Mutating an antibody Fv against a DUF7793 protein

The target was a DUF7793 domain-containing protein from Oceanospirillaceae: MSIRDTDQLPKPITRLGDDGIVYHDLTDLSHLSVDLMRFLYGQRLRLTGKARRPVVMLAQHILTVDFEVQLFASHPQILESTEAVAIVGTSFMLRHLTSMFLSYHAPGYPVALFDEVGEAKEWVLGGVKSSIKPQA

The starting Fv, numbered sequentially along each chain, was: VH: EVQLVQSGAEVKKPGSSVKVSCKASGGTFNNYDISWVRQAPGQGLEWMGVINPTNGFRDYAQKFQGRVTITADESTSTAYMELSSLRSEDTAVYYCARWDYYEGYYEKTYWGQGTLVTVSS VL: NFMLTQPHSVSESPGKTVTISCTRSSGDIRLNGVQWYQQRPGSAPTTVIYRNSNRPSGVPDRFSGSIDSSSNSASLTISGLKTEDEADYYCQSQDFFGVSWVFGGGTKLTVL

Computed backbone of the complex, before any changes:
């Protein structure tokens, strides 16, 4: 099998689905560092450039997150290239951190947490409206 | 096998501009980057900037911001680097380097043969 | 921003083994990967290792690359040294976003 078979690559991995969604697969990881967030964003840029894209983060086993991740996620470059982010995970910690992020950093793109991937996909494709007003 | 062929050596006066070309052959038109790297005589390698011709992404090293413009023409498989307001310190060999991406992971880097740009009065 | 630090020079006798280090000053070296380039005088660089440990076709298997996460460093190891291995060697990785390239300062290998 060639090196192009992404199923053989170590996670975390970023891919562009046939549905146009950027998937960040973190299912083998329990911790989300700011360095990992930078890496994931870089992988996305390689796949899609700065085009605004819906994003699904597969974070089912993430238990802890660096504090600095909130600052990174509100960076203007993320805002310019991101249509919406759905996070898939059931951890109480993940729920708490997402709530804090939305309250204190008010990213210019919608963010929501889901228990299941199907709900996340449906939301980023069909139900999201931009919170960012067009600039003058 | 990807091969990168660059334009020939140039001699330039201070204050002018130079535009170096880099033509790829043997590669695919899939997702890839073209980076430009220079090397002054007796010095190390210095990254200048990057373009991804397939999705339009580009970025420049802070040192060259405002003086460098990197472009590409996919129809001819050719990338270009233009450096303006030349100074004697810009005397260097300029390389293009291509690397193909697969799901965010890099493949082997391919290097052009280099283009000597000499800036002298 | 970060730096990649290499020794300025190394030397060793033919038939022996040399290791060239490359230490990343910040950010996890495992995430962005490390490339190694060989440059002979007057020539363009050529890739001897990419993505930490992968060897391109045509590069002898006496060239190997590795990562040590505890020291946040990469290493290029050349066994069975030959006089033709005398060259400058550069490590390279990317910034935190995986966009900008950063080169080490280069290591001059002398085979005595």
């Amino acid at each position: 099998m060639s090196i192009r078979d992404t199923d053989q690559l170590p996670k975390p991995i970023t891919r562009l689905g046939d549905d146009g969604i950027v998937y960040h697969d973190l299912t083998d990881l329990s911790h989300l560092s700011v360095d990992l967030m930078r890496f994931l964003y870089g992988q996305r840029l390689r796949l899609t450039g700065k085009a605004r894209r819906p994003v699904v983060m597969l974070a089912q086993h993430i238990l802890t997150v660096d504090f600095e991740v909130q600052l990174f996620a509100s960076h203007p470059q993320i805002l310019e290239s991101t249509e919406a982010v759905a996070i898939v995970g059931t951890s109480f910690m993940l729920r708490h951190l997402t709530s804090m992020f939305l309250s204190y950093h008010a990213p210019g793109y919608p963010v929501a947490l889901f228990d299941e991937v199907g709900e996340a996909k449906e939301w980023v494709l069909g139900g999201v409206k931009s919170s960012i007003k067009p600039q003058a | 096998e990807v091969q990168l062929v660059q334009s020939g050596a140039e001699v330039k006066k201070p204050g002018s501009s130079v535009k170096v070309s880099c033509k790829a052959s043997g590669g695919t038109f899939n997702n890839y980057d073209i980076s430009w790297v220079r090397q002054a005589p007796g010095q190390g390698l210095e990254w200048m900037g990057v373009i991804n011709p397939t999705n339009g992404f580009r970025d420049y090293a802070q040192k060259f911001q405002g003086r460098v413009t990197i472009t590409a023409d996919e129809s001819t498989s050719t990338a270009y680097m233009e450096l303006s307001s030349l100074r004697s310190e810009d005397t260097a060999v300029y390389y293009c380097a291509r690397w193909d991406y697969y799901e965010g992971y890099y493949e082997k880097t391919y290097w052009g043969q280099g283009t000597l740009v000499t800036v002298s009065s | 921003n970060f730096m990649l630090t290499q020794p300025h020079s190394v030397s060793e006798s033919p038939g022996k083994t040399v290791t060239i280090s490359c230490t990343r000053s910040s950010g996890d070296i495992r995430l962005n990967g490390v490339q190694w380039y060989q440059q002979r005088p007057g020539s363009a660089p050529t890739t001897v290792i990419y993505r930490n440990s992968n060897r391109p076709s045509g590069v002898p298997d006496r060239f190997s690359g590795s990562i040590d996460s505890s020291s946040n460093s990469a290493s290029l190891t050349i066994s069975g040294l030959k006089t033709e291995d005398e060259a400058d060697y550069y490590c390279q990785s990317q910034d935190f976003f995986g966009v900008s390239w950063v080169f080490g300062g280069g290591t001059k290998l002398t085979v005595l």

Every structure and outcome described here came from computational prediction, and none was measured.

The first variant combined heavy p.Gly104Pro in CDR-H3 with light p.Phe96Tyr + p.Gly98Arg in CDR-L3. The starting Fv, which served as the baseline, could not be placed reliably on the target, so its contacts were unknown. The variant ranked worse. Its placement was also uncertain, leaving no structural explanation.

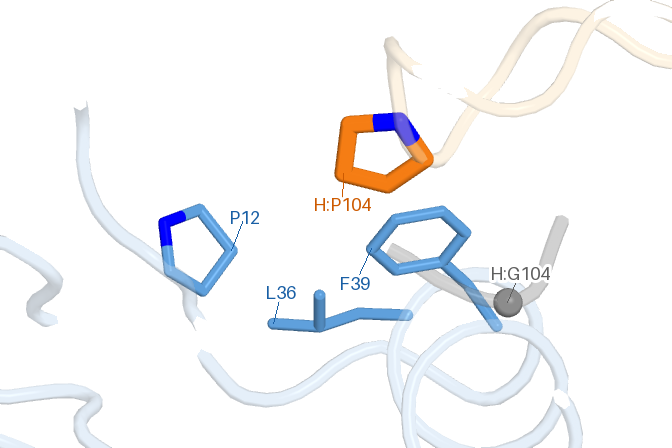
Heavy p.Gly104Pro is shown with target Pro12, Leu36 and Phe39 in blue, the old residue in gray and the new in orange, with the old binder overlaid on the new pose. These views use one predicted model apiece and draw its polar contacts as dashes; the text goes by what most predictions agree on, which may be fewer bonds.

Heavy p.Asn31Gln + light p.Arg51Ser lengthened an amide in CDR-H1 and removed a charge from CDR-L2. The pair was predicted to be harmless but brought neither a gain nor a dependable pose, and it was not kept.

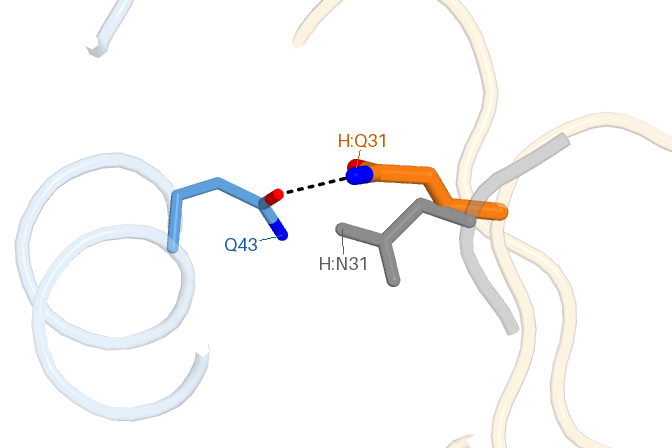
Heavy p.Asn31Gln appears with target Gln43, the old binder overlaid on the new pose.

Heavy p.Asp33Tyr + p.Tyr105Phe exchanged a CDR-H1 acid for an aromatic ring and removed a CDR-H3 hydroxyl. This variant ranked lower, with no trustworthy contacts to interpret.

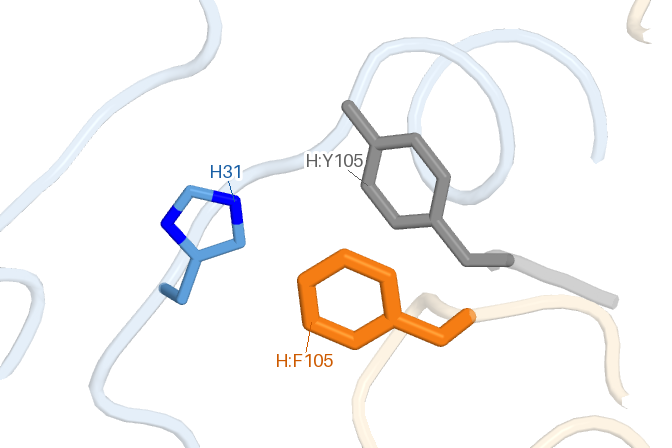
Heavy p.Tyr105Phe appears with target His31, the old binder overlaid on the new pose.

Next came two conservative mutations, heavy p.Asn55Gln + light p.Leu31Ile, in CDR-H2 and CDR-L1. Together they ranked worse, and the binding mode remained unresolved.

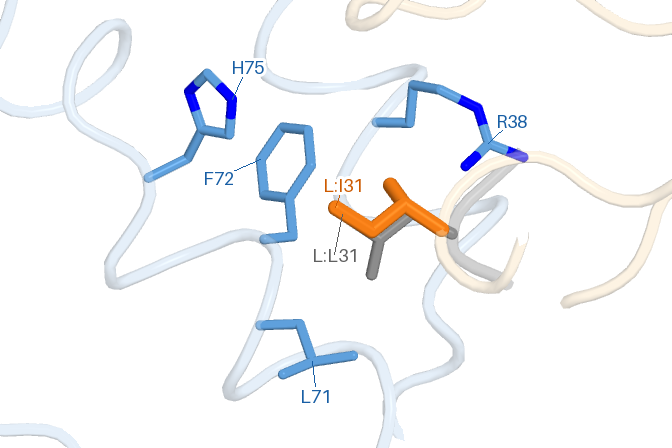
Light p.Leu31Ile is overlaid in the new pose with target Arg38, Leu71, Phe72 and His75.

Heavy p.Tyr101Arg + light p.Gly98Arg added a positive charge to each CDR3 loop. The combination was predicted to be harmful, though the pose was too uncertain to say why. The starting Fv remained the baseline.

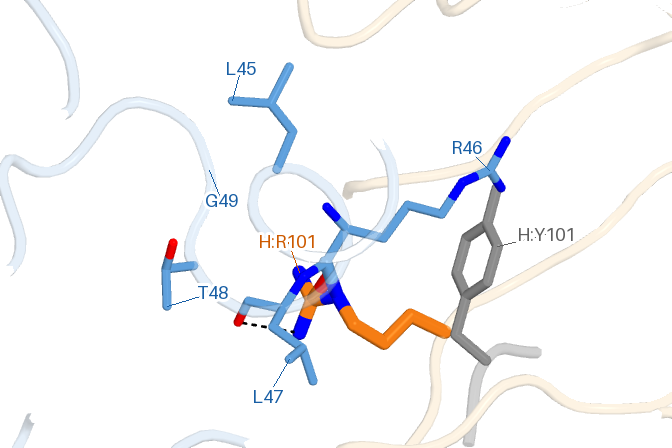
Heavy p.Tyr101Arg is shown with target Leu45 through Gly49.

Heavy p.Asp33Glu + p.Glu103Tyr lengthened the CDR-H1 acid and replaced a CDR-H3 acid with a ring. The result ranked lower and again offered no reliable structure.

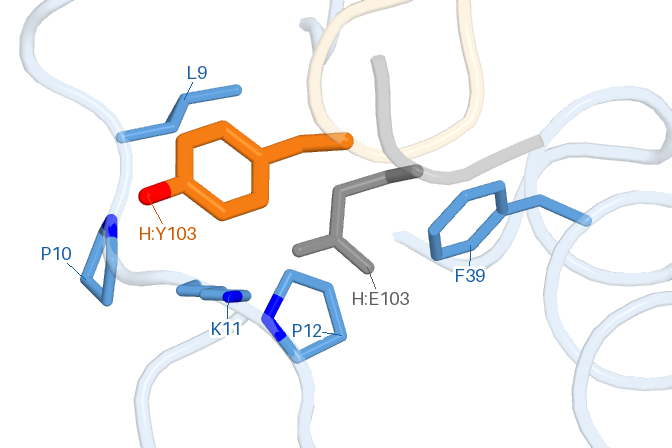
Heavy p.Glu103Tyr is overlaid in the new pose with target Leu9 through Pro12 and Phe39.

Light p.Phe96Asp + p.Phe97Tyr made two adjacent CDR-L3 positions more polar. This variant ranked far better and became the baseline, now with a well-defined pose. Light Asp96 formed a hydrogen bond with target Phe39, backbone to backbone. Light Tyr97 lay against target Arg38, Tyr41, Gly42 and Phe72, and its backbone hydrogen-bonded to target Gln43. Glycine leaves room on a helix surface, which probably let the ring settle among its aromatic neighbors. Because the mutations arrived together, neither could be credited alone.

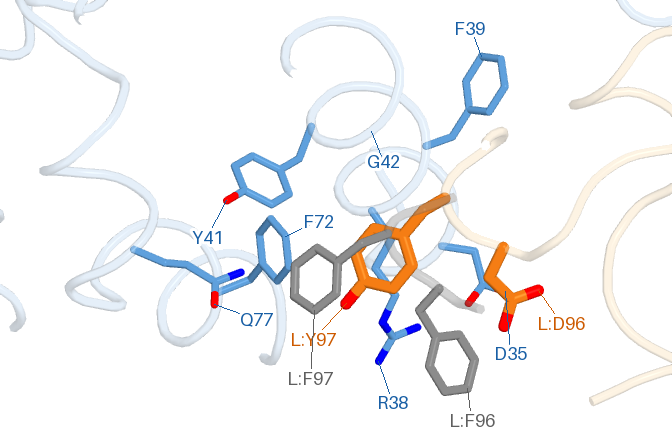
Light p.Phe96Asp + p.Phe97Tyr is shown with target Asp35, Arg38, Phe39, Tyr41, Gly42, Phe72 and Gln77.

The next variant joined heavy p.Phe57Asn + p.Gly104Leu to light p.Arg51Gln. In the baseline, heavy Phe57 of CDR-H2 rested on target Leu45 and Arg46, heavy Gly104 grazed target Ile13 through Arg15, and light Arg51 made no consistent contact. The variant ranked far worse. It adopted a different pose, in which heavy Asn57 only brushed target Arg46, heavy Leu104 met target Leu29, and light Gln51 skimmed target Arg38. Losing the ring's nonpolar surface or adding bulk at a flexible glycine could each have upset the earlier fit.

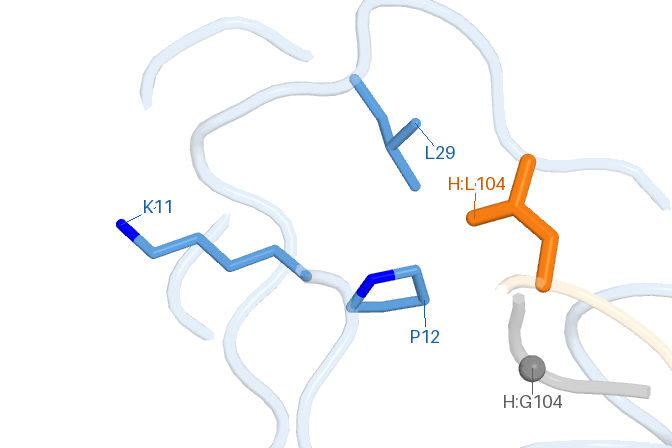
Heavy p.Gly104Leu is overlaid in the new pose with target Lys11, Pro12 and Leu29.

Heavy p.Asp33Lys + p.Tyr101Trp + p.Tyr105Phe altered CDR-H1 and CDR-H3. Heavy Asp33 had formed a salt bridge with target Arg46, heavy Tyr101 had covered target Leu47, and heavy Tyr105 had leaned on target Lys11 and Ile13. The set was predicted to be very harmful, and the Fv could no longer be placed with confidence. A positive lysine facing arginine was the likeliest cause, although the aromatic substitutions may have contributed.

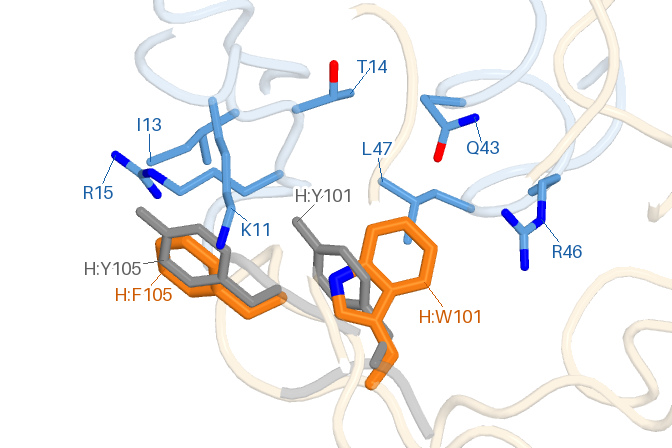
Heavy p.Tyr101Trp + p.Tyr105Phe is overlaid on the earlier pose with target Lys11, Ile13 through Arg15, Gln43, Arg46 and Leu47.

Heavy p.Tyr101Asp + light p.Arg30Ile replaced the ring over target Leu47 and a CDR-L1 arginine that hydrogen-bonded to the backbone of target Arg4. The pair ranked lower. In a shifted pose, heavy Asp101 scarcely reached target Leu47, light Ile30 had no lasting contact, and heavy Asn31 lost its packing against that same leucine. A short, charged side chain is a poor partner for leucine, but the lost hydrogen bond could also have mattered.

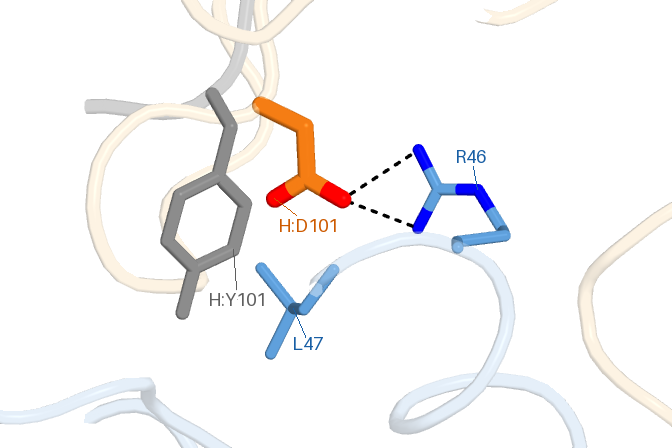
Heavy p.Tyr101Asp is overlaid in the new pose with target Arg46 and Leu47.

Heavy p.Asn55Gln + light p.Tyr97Phe added a methylene group and removed a hydroxyl. Heavy Asn55 had hydrogen-bonded to the backbone of target Arg46 and Leu47 while touching Thr48 and Gly49, and light Tyr97 had occupied the patch around target Gly42. This variant ranked worse, and its pose shifted. Heavy Gln55 bonded to the backbone of target Gly49 instead. Light Phe97 kept target Arg38, Tyr41 and Phe72 and gained His75, but lost Gly42 and the bond to Gln43. Other hydrogen bonds appeared or disappeared, with the link from heavy Asn52 to target Arg46 among the losses. The shorter amide may have suited the end of the helix better, though the hydroxyl's role could not be separated.

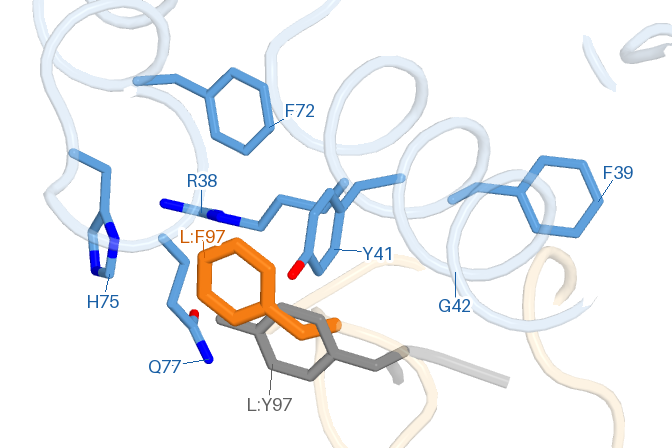
Light p.Tyr97Phe is shown with target Arg38, Phe39, Tyr41, Gly42, Phe72, His75 and Gln77.

Heavy p.Tyr105Gln + p.Tyr106Phe was then combined with light p.Tyr97Ala. Heavy Tyr105 had contacted target Lys11 and Ile13, heavy Tyr106 had flanked target Arg46, and light Tyr97 had reached target Tyr41 and Phe72. The variant ranked far lower, leaving the baseline unchanged. Heavy Gln105 sat against target Pro12, while only faint contacts linked heavy Phe106 to target Gln43 and Arg46, and light Ala97 to target Arg38 and Gly42. Alanine cannot fill a ring's space, a plausible cost, but all three sites had changed.

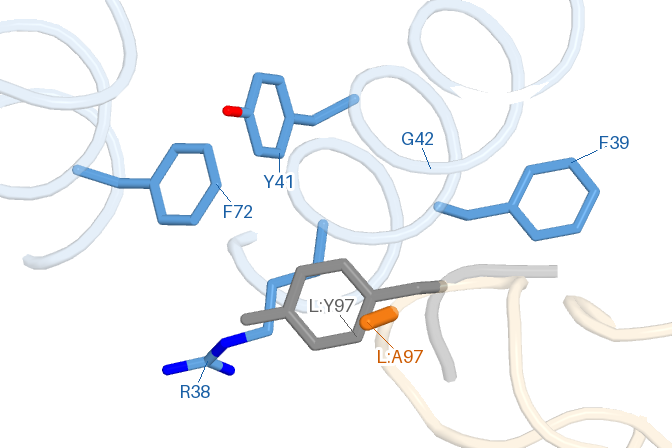
Light p.Tyr97Ala is shown with target Arg38, Phe39, Tyr41, Gly42 and Phe72.

Heavy p.Asp33Glu + p.Tyr105Ile lengthened the acid paired with target Arg46 and replaced the ring beside target Lys11 and Ile13. The pair was predicted to be helpful and became the baseline. The pose shifted and heavy Asn31 lost its packing against target Leu47, but heavy Glu33 preserved the salt bridge, and heavy Ile105 nestled against target Leu9 and Ile13. Matching aliphatic side chains may have helped, as may the acid's longer reach. Heavy p.Asp33Glu had also appeared in a lower-ranking variant, with another partner mutation and baseline, so its own contribution remained unknown.

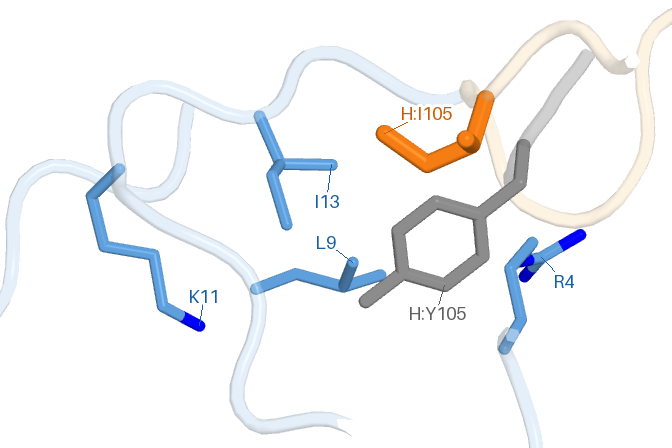
Heavy p.Tyr105Ile is shown with target Arg4, Leu9, Lys11 and Ile13.

Heavy p.Phe29Ser + p.Glu103Asp was joined by light p.Val99Ile. Heavy Phe29 in CDR-H1 had made no persistent contact, heavy Glu103 had brushed target Ile13 and Arg15, and light Val99 in CDR-L3 had rested against target Gly42 and Arg46. The variant ranked higher and was kept. Heavy Ser29 likewise lacked a stable contact, heavy Asp103 grazed target Arg15, and light Ile99 retained valine's partners. The extra carbon may have filled that space more closely, but the nearly unchanged contacts did not explain the gain.

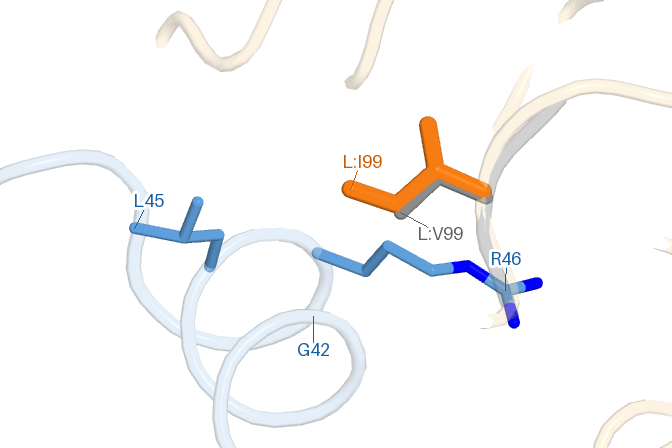
Light p.Val99Ile is shown with target Gly42, Leu45 and Arg46.

This variant was the best overall and ranked far better than the start, with a confidently predicted interface. It carried heavy p.Phe29Ser + p.Asp33Glu + p.Glu103Asp + p.Tyr105Ile and light p.Phe96Asp + p.Phe97Tyr + p.Val99Ile.

Its sequence was: VH: EVQLVQSGAEVKKPGSSVKVSCKASGGTSNNYEISWVRQAPGQGLEWMGVINPTNGFRDYAQKFQGRVTITADESTSTAYMELSSLRSEDTAVYYCARWDYYDGIYEKTYWGQGTLVTVSS VL: NFMLTQPHSVSESPGKTVTISCTRSSGDIRLNGVQWYQQRPGSAPTTVIYRNSNRPSGVPDRFSGSIDSSSNSASLTISGLKTEDEADYYCQSQDDYGISWVFGGGTKLTVL

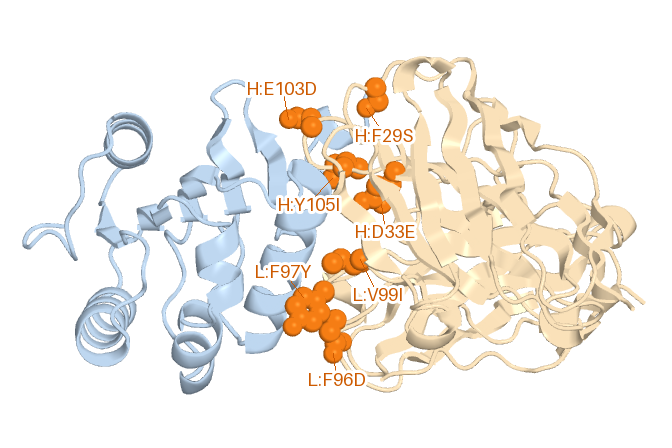
The whole final complex shows the target in pale blue, the binder in pale orange and side chains that differ from the start as orange spheres.

The predictions favored a binder that followed the target helix from Leu36 to Thr48 and surrounded its Arg46. That meant an acid at heavy position 33 for the salt bridge, with heavy Phe57, heavy Trp99 and light Ile99 supplying nonpolar surface. Short amides at heavy positions 31, 52 and 55 bonded to the target backbone near the helix's end, while aromatic heavy Tyr101 covered target Leu47.

Further back along the helix, the favored designs placed light Tyr97, next to light Asp96, against target Arg38, Tyr41 and Phe72, and the backbones of light Tyr97 and Gly98 bonded to target Gln43. Light Leu31 and Asn32 met target Phe39, and aliphatic heavy Ile105 reached target Leu9. The predictions disfavored variants with a positive charge at heavy 33, small polar residues at heavy 57 or 101, a longer amide at heavy 55, or alanine or phenylalanine at light 97. Since every variant combined mutations, each of these preferences remained an inference.